Q: The target is the acyl-coenzyme A thioesterase PaaI-like protein from Marinicella, with this sequence: MTQSKAAAGQRLYHYWQKLHNKPLGPWLFNKILALHVPYSGSIKAQVKLLEPGRCEVLLPYRRANTNHLNSVHALATANLGEMAGGLAMLTGLGDTVRGIVTRIDTEYLKKARGNLIAKADVAIPTVTEDKTEYRVRTHIFDADGDEVTRVTVTWLLSPTQ

The starting binder is a nanobody, numbered sequentially along its chain and not by an antibody scheme: EVQLVESGGGLVQAGGSLRLFCAASGFTLSRYFTAWLRQAPGKRREWVALIAPDGDIAYADSVKDRFTISRDNAKNTVSLQMNSLKPEDTAIYFCARFSISEPPLWGQGTQVTVSS

The two are predicted to dock like this:
């Protein structure tokens, strides 16, 4: 029997806790995530750390994610930031809050070459009213440790009752 | 009736090959993750191979390059081709299916014994 329905972030965090330290677990977790959100799955990002309020996601270099100049495409980095920030926030909010994205702002600070890592560290808001705006920032770094992209996602959050 | 039935196990000499089959009835196998697991005497059950709904595959390091998982959607089966078998591959092999929303369904298991 399936468990009672919970917010997507809470269920994904449960799977992370069960899987991340097992031999095939990280592959399975990232495949589950990719099948749950197929568009985000298309960039082949790999969650490396997930905790309430914190997420790190590796984006391995892939030609399919590049622009015509062999840099990682601007939309792939925006998706990476949205993914990392969203996972960090939603795993901290649990099943009592739902949200939708209403805005994505992306700053491009350096050409994005090679493997990238997104890091999100999010203060978890208390949501008591419908349609509460909350902004989540994610920082994306290259292998040299330089920030290449900064993604700010505006969420509209509501209690689920 | 929803079930998984494994077959193809047996006794084989080291270096030999076996092909295991997992037949599903009562549901469409390709909508689920399907796994082969094994359990040797006195040891914990370990994952051997996985196939995702979209066809992506993962193997345990100990069987990589020797074992091949495949799915036949028309026959609603998953198979495990096991080559270059070693005595340490001796175990009961289980087929399981699962998804995000459903707990695992297990087959009864099939014994594979590899003699030296």
């Amino acid at each position: 029997m399936t468990q009672s329905k919970a917010a997507a972030g809470q269920r994904l965090y449960h799977y992370w806790q069960k899987l991340h330290n097992k031999p095939l677990g990280p592959w399975l977790f990232n495949k589950i995530l990719a099948l749950h959100v197929p568009y985000s799955g298309s960039i082949k990002a790999q969650v490396k750390l997930l905790e309430p309020g914190r997420c790190e996601v590796l984006l391995p270099y892939r030609r399919a994610n590049t622009n015509h100049l062999n840099s990682v495409h601007a939309l792939a980095t925006a998706n990476l930031g949205e993914m990392a920030g969203g996972l960090a926030m939603l795993t901290g909010l649990g099943d009592t809050v739902r949200g939708i994205v209403t805005r994505i702002d992306t700053e491009y600070l350096k050409k994005a070459r090679g493997n990238l890592i997104a890091k999100a560290d999010v203060a978890i808001p208390t949501v008591t009213e419908d349609k509460t705006e909350y902004r989540v920032r994610t920082h994306i770094f290259d292998a040299d440790g330089d920030e290449v992209t900064r993604v700010t996602v505006t969420w509209l959050l509501s209690p689920t009752q | 009736e929803v079930q998984l039935v494994e077959s193809g196990g047996g006794l084989v000499q080291a270096g030999g090959s076996l092909r295991l089959f997992c037949a599903a009835s009562g549901f469409t196998l390709s909508r689920y993750f399907t796994a082969w697991l094994r359990q040797a005497p006195g040891k914990r059950r370990e994952w051997v191979a996985l196939i995702a709904p979209d066809g992506d595959i993962a193997y345990a390091d100990s069987v990589k390059d020797r074992f091949t998982i495949s799915r036949d959607n028309a026959k609603n089966t998953v198979s495990l081709q096991m080559n270059s078998l070693k005595p340490e591959d001796t175990a009961i092999y289980f087929c399981a299916r699962f998804s995000i929303s459903e707990p695992p369904l297990w087959g009864q298991g099939t014994q594979v014994t590899v003699s030296s």

A: All the structures here are modelled, and every statement about binding is a prediction drawn from them, not a measurement.

Q: What happens when the binder takes D54N in CDR2 and S99A in CDR3?

A: Predicted affinity falls sharply, so the starting design remains the incumbent, the best so far. Binder D54 lies against target K31 and L35 and forms a salt bridge with the lysine, while S99 only grazes target Y15. The variant cannot be placed reliably on the target. Asparagine keeps roughly the shape of aspartate without its charge, which makes the salt bridge the likelier loss, although the two replacements are not separated.

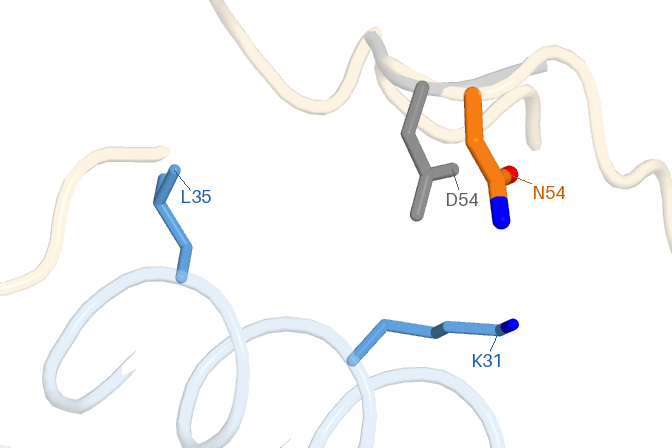
D54N beside target K31 and L35, with the old side chain in gray, the new one in orange and target residues in blue. The close-ups each come from a single predicted structure, whose polar contacts are dashed; the description keeps to bonds found in a majority of the models.

Q: What about A52E and Y59W, both in CDR2?

A: This variant is a much poorer predicted binder and is dropped. In the incumbent, the small A52 rests against target K31, and Y59 hardly reaches target L24. A glutamate near a lysine might seem attractive, but the variant has no dependable bound arrangement. Both replacements add bulk, so crowding is a possible cause.

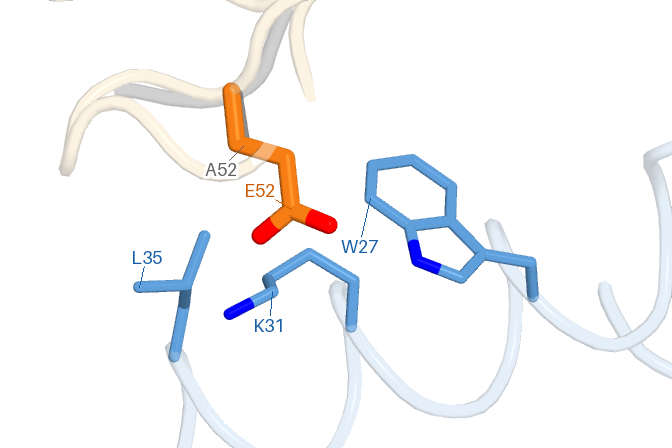
A52E near target W27, K31 and L35, with the variant laid onto the earlier design's pose.

Q: How does the binder fare with A58Y in CDR2 and I100Y in CDR3?

A: Predicted binding is greatly reduced, and the incumbent stands. Binder A58 sits against target W27, while I100 touches target Y15 and I32 and makes a backbone hydrogen bond to Y15. With the tyrosines, the binder's position becomes uncertain. Either large ring might fit badly where a smaller aliphatic group was, and the pair does not reveal which.

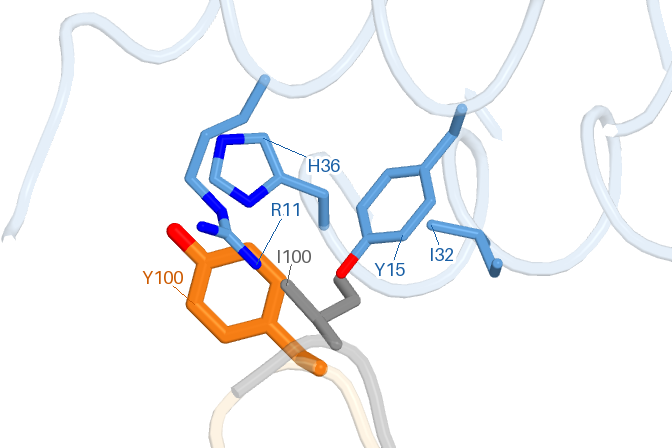
I100Y near target R11, Y15, I32 and H36, with the variant superimposed on the earlier design's pose.

Q: What does D56L in CDR2 do alone?

A: The variant is predicted to bind far more weakly and is set aside. Like D54, binder D56 contacts target K31 and pairs with its positive charge. Leucine cannot make that salt bridge, and no trustworthy complex emerges. Since this is a lone replacement, it suggests that the acid at position 56 matters in its own right.

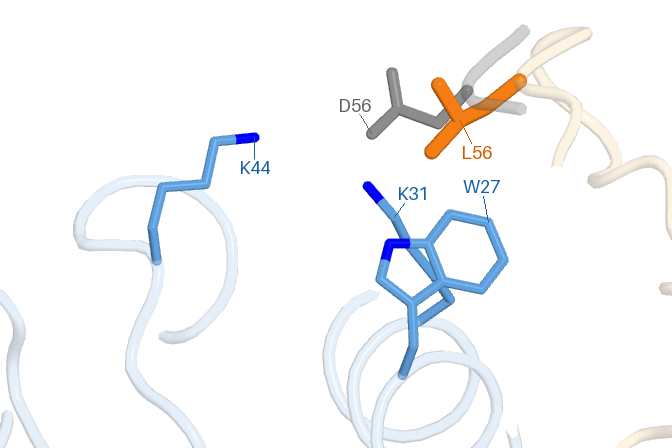
D56L with target W27, K31 and K44.

Q: And A58N by itself?

A: Predicted affinity falls, so alanine stays. Its methyl group meets the ring of target W27, whereas the asparagine variant has no settled placement from which to read contacts. A larger, polar amide may be a poor match for that aromatic surface.

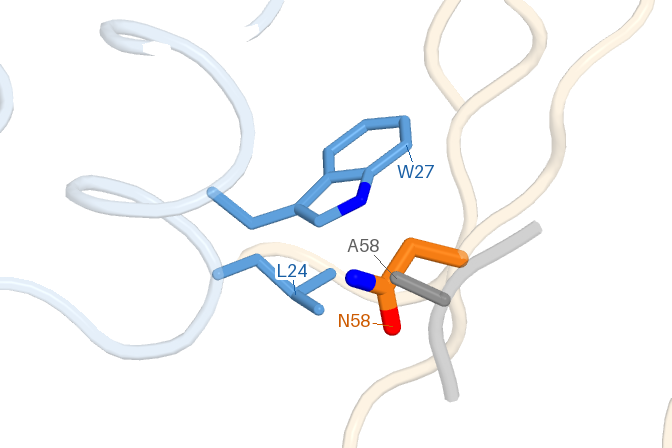
A58N next to target L24 and W27.

Q: What comes of F33I in CDR1 together with I100P in CDR3?

A: Predicted affinity rises substantially, and this variant becomes the incumbent. Binder I33 touches the same helical target residues as the phenylalanine did, L28, K31, I32 and L35, with less bulk. P100 gives up the contact and backbone hydrogen bond with target Y15, keeps I32, and reaches L35 and H36.

CDR2 adjusts too: L50 gains target L28, A52 gains target W27, and D54 loses target L35 but forms a salt bridge with target K44. A smaller residue at 33 may let the binder settle more snugly, though this variant alone cannot divide the credit.

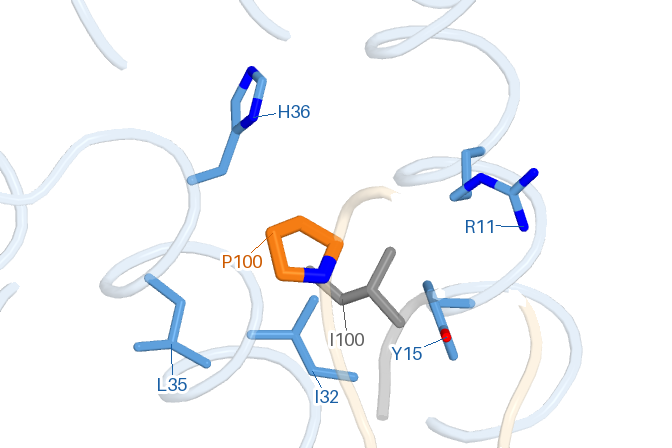
I100P among target R11, Y15, I32, L35 and H36.

Q: Building on that, what do Y32L in CDR1 and F98Q in CDR3 give?

A: They give a far poorer predicted binder, and neither is kept. Binder Y32 only brushes target L35, and leucine there makes no lasting contact. F98 lies against target L28 and I32, but glutamine retains only L28, and binder P100 also loses I32. Trading an aromatic ring for a polar amide plausibly weakens this hydrophobic patch, though Y32L may contribute.

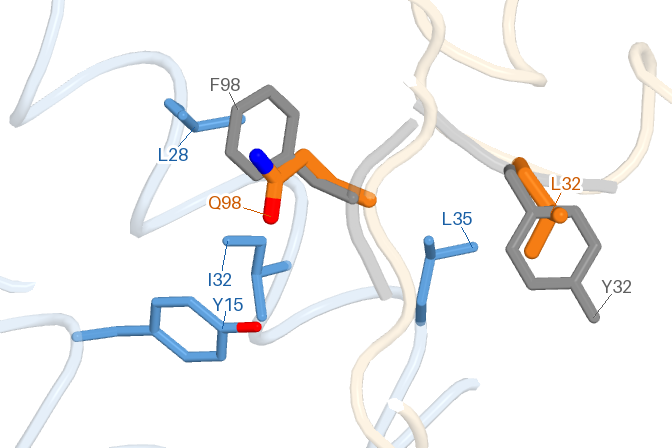
F98Q and Y32L with target Y15, L28, I32 and L35.

Q: What about P100F and S101K, neighbours in CDR3?

A: Predicted binding is improved, and both pass into the new incumbent. Where proline met target I32, L35 and H36, F100 meets A8, R11, L12, I32 and H36, and its backbone hydrogen bonds to target Y15. Position 101 just skims target R11 before and after. Elsewhere, binder D56 gains a salt bridge to target K44, while F98 loses target I32. The phenyl ring's wider reach across the helical surface is the likelier source of the gain, but it is not isolated.

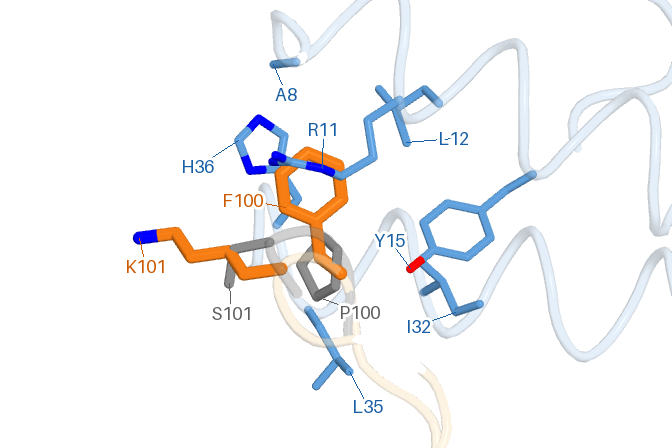
P100F and S101K with target A8, R11, L12, Y15, I32, L35 and H36.

Q: How does I57V in CDR2 compare?

A: Predicted binding is essentially unchanged, and the incumbent keeps I57. Either side chain makes only glancing contact with target W27, so trimming one carbon probably removes little that the interface uses.

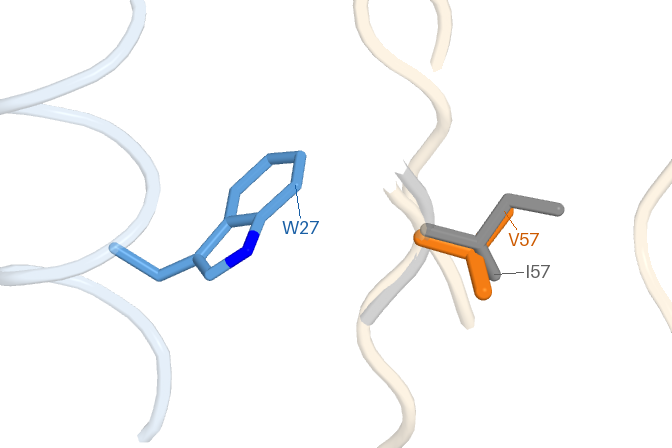
I57V beside target W27.

Q: What does A52E do on its own in this incumbent?

A: Predicted affinity falls steeply, and A52 is retained. The alanine now sits against both target W27 and K31, while the glutamate variant cannot be positioned with confidence. This time the loss belongs to A52E alone. The space appears too tight for a long, charged side chain, even with a lysine nearby.

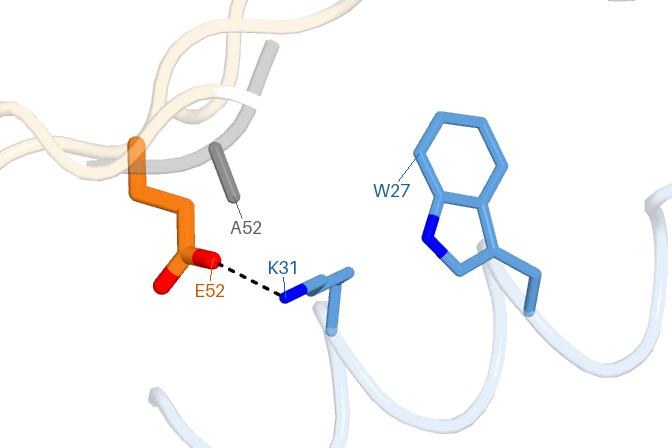
A52E with target W27 and K31.

Q: And L50Y in CDR2 combined with F98E in CDR3?

A: The pair is predicted to bind much more weakly and is discarded. Binder L50 nestles against target L24, W27 and L28, and F98 also touches L28. The variant yields no reliable bound structure. Tyrosine could crowd this nonpolar patch, and glutamate would bring it a charge that is costly to bury, so either or both may be responsible.

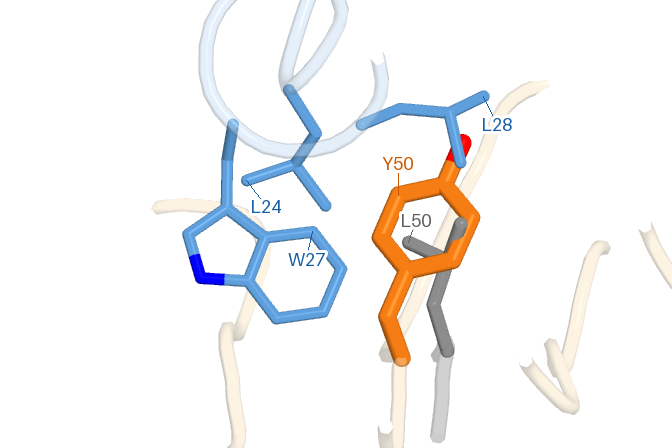
L50Y beside target L24, W27 and L28.

Q: What is the effect of F98Y?

A: This variant is a better predicted binder and takes over as the incumbent. Tyrosine preserves the aromatic ring and its contact with target L28. The new contacts appear at the binder's framework residue W47, which now also reaches target L19, P23 and G25. The added hydroxyl may shift how the binder sits, but the contacts at position 98 itself do not explain the gain.

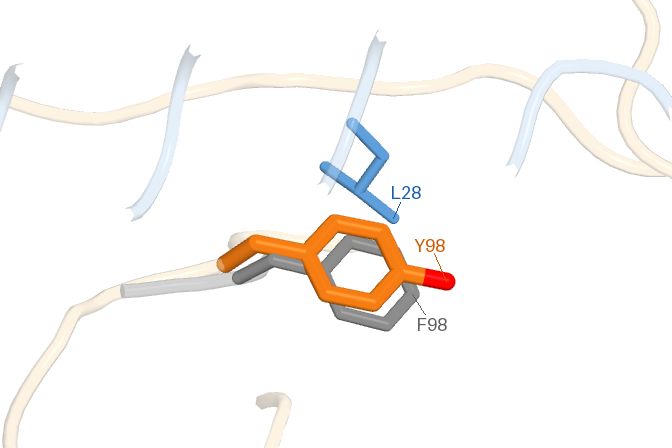
F98Y next to target L28.

Q: What happens with I33F, which restores the starting residue in CDR1?

A: Predicted binding is strongly reduced, so isoleucine stays. Phenylalanine keeps target L28, K31, I32 and L35 and even adds W27, and binder F100 gains side contact with target Y15. However, W47 loses target P23, A52 loses target W27, and D56 loses its salt bridge to target K44. The larger ring seems to disturb its neighbours' fit. This isolates a preference for isoleucine in this background, and shows that a residue can touch more of the target while the design suffers.

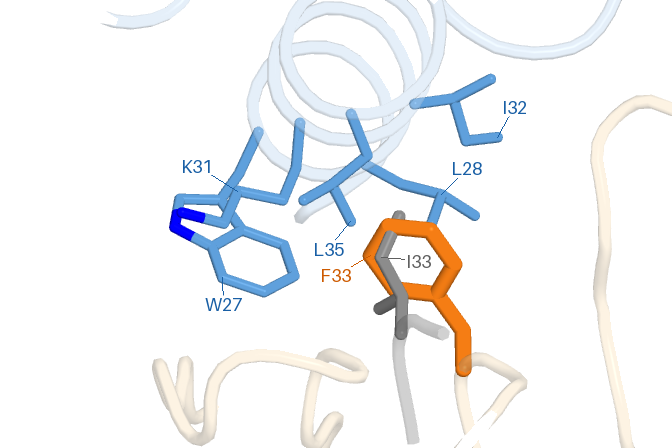
I33F among target W27, L28, K31, I32 and L35.

Q: How about S99T with F100L in CDR3?

A: Predicted affinity falls, and the incumbent holds. Binder S99 by now makes a backbone hydrogen bond to target Y15, which threonine preserves. Leucine at 100 keeps target R11, L12 and H36 and picks up I32, but loses A8 and that position's backbone bond to Y15. Binder E102 gains a backbone bond to Y15, evidently without making up the difference. Leucine's shorter reach may be the cause, though S99T cannot be excluded.

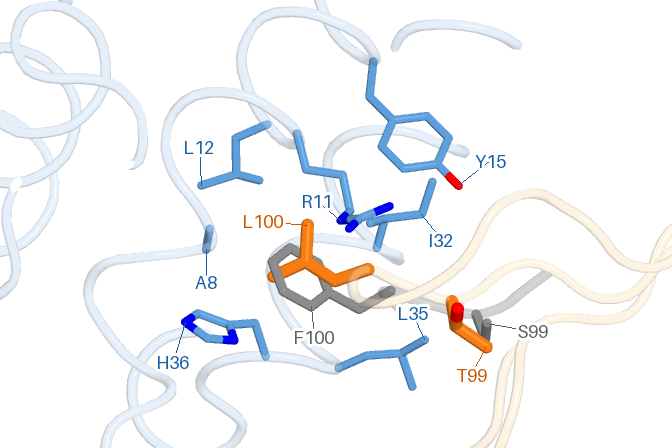
F100L and S99T with target A8, R11, L12, Y15, I32, L35 and H36.

Q: What do P53I in CDR2 and S99Q in CDR3 do?

A: The variant is predicted to bind more weakly and is not carried forward. Position 53 still touches target L35, position 99 keeps its backbone hydrogen bond to target Y15, and binder E102 gains one to Y15 as well. These contacts do not account for the decline. Losing proline's restraint on the loop is one possibility.

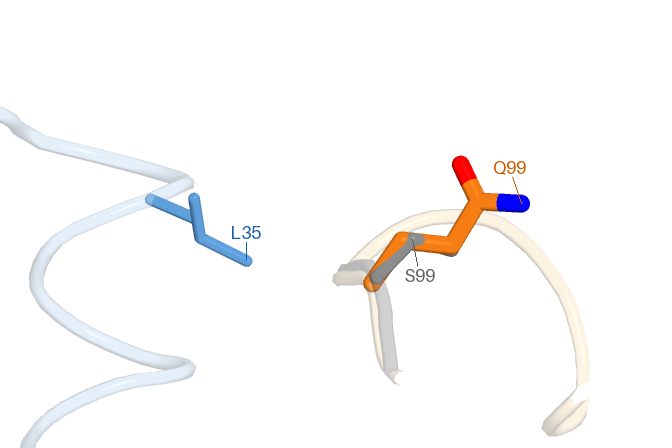
S99Q shown with target L35.

Q: How does D56L behave in the current background?

A: It makes a much poorer predicted binder here too, and aspartate is kept. Leucine still leans on target K31, but the salt bridges to target K31 and K44 are gone, and binder W47 loses target P23 and G25. Together with the earlier D56L variant, this suggests that the position needs its negative charge and that nonpolar contact with the lysine is no substitute.

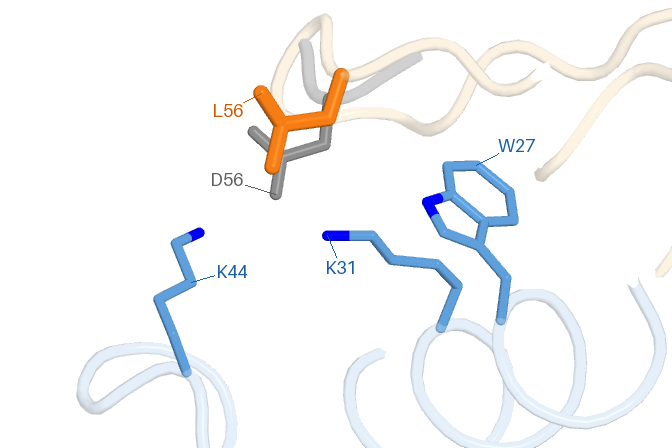
D56L near target W27, K31 and K44.

Q: What about I57L in CDR2 with K101Q in CDR3?

A: Predicted affinity stays about level, leaving the incumbent in place. Leucine at 57 is as marginal to target W27 as isoleucine. K101 has a backbone hydrogen bond to target R11 in the incumbent, and glutamine also hydrogen bonds to R11. The positive charge at 101 therefore looks dispensable.

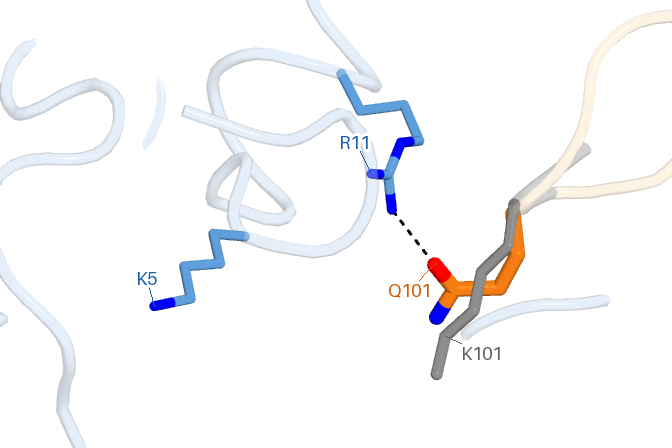
K101Q with target K5 and R11.

Q: And A58T in CDR2 with Y98F in CDR3?

A: Predicted binding is reduced, and neither replacement is adopted. Threonine keeps target W27 and adds L24. Phenylalanine still touches target L28, but binder W47 loses target L19, P23 and G25, the very contacts that arrived with F98Y. Undoing that replacement could explain the decline, so threonine's own effect remains unclear.

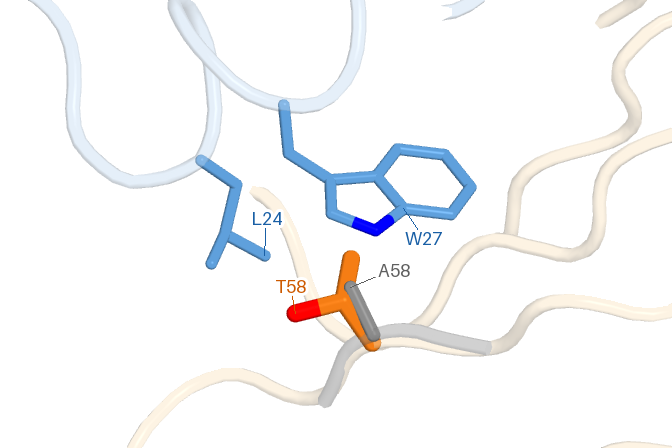
A58T beside target L24 and W27.

Q: Which design comes out best overall?

A: The incumbent carrying F33I, F98Y, I100F and S101K, which is predicted to bind far more tightly than the start and has a confidently modelled interface. Its sequence is: EVQLVESGGGLVQAGGSLRLFCAASGFTLSRYITAWLRQAPGKRREWVALIAPDGDIAYADSVKDRFTISRDNAKNTVSLQMNSLKPEDTAIYFCARYSFKEPPLWGQGTQVTVSS

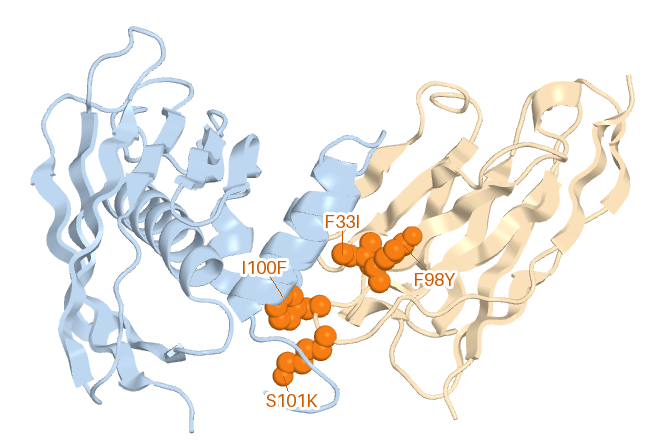
The whole final complex, with the target in pale blue, the binder in pale orange and the side chains that differ from the start as orange spheres.

Q: What does this target want from a binder?

A: The predictions favor well-fitted nonpolar side chains against the target surface formed by L24, W27, L28, I32 and L35. Binder I33, W47, L50, P53 and Y98 cover it, with isoleucine preferred to phenylalanine at 33 and tyrosine to phenylalanine at 98. Small alanines suit positions 52 and 58, beside target W27. Acids at 54 and 56 complement target K31, and D56, for which the evidence is clearer, also pairs with target K44. In CDR3, the favored design extends a phenylalanine at 100 toward target A8, R11, L12 and H36, while the backbone of residues 99 to 101 hydrogen bonds to target Y15 and R11.

Positions 57 and 101 tolerate the replacements tried. The predictions argue against leucine in place of the acid at 56, glutamate at 52, asparagine at 58 and a return to the ring at 33. Less directly, because they come paired with other replacements, they also discourage neutralizing D54, replacing P53, shortening F100 or exchanging the ring at 98 for an amide or an acid.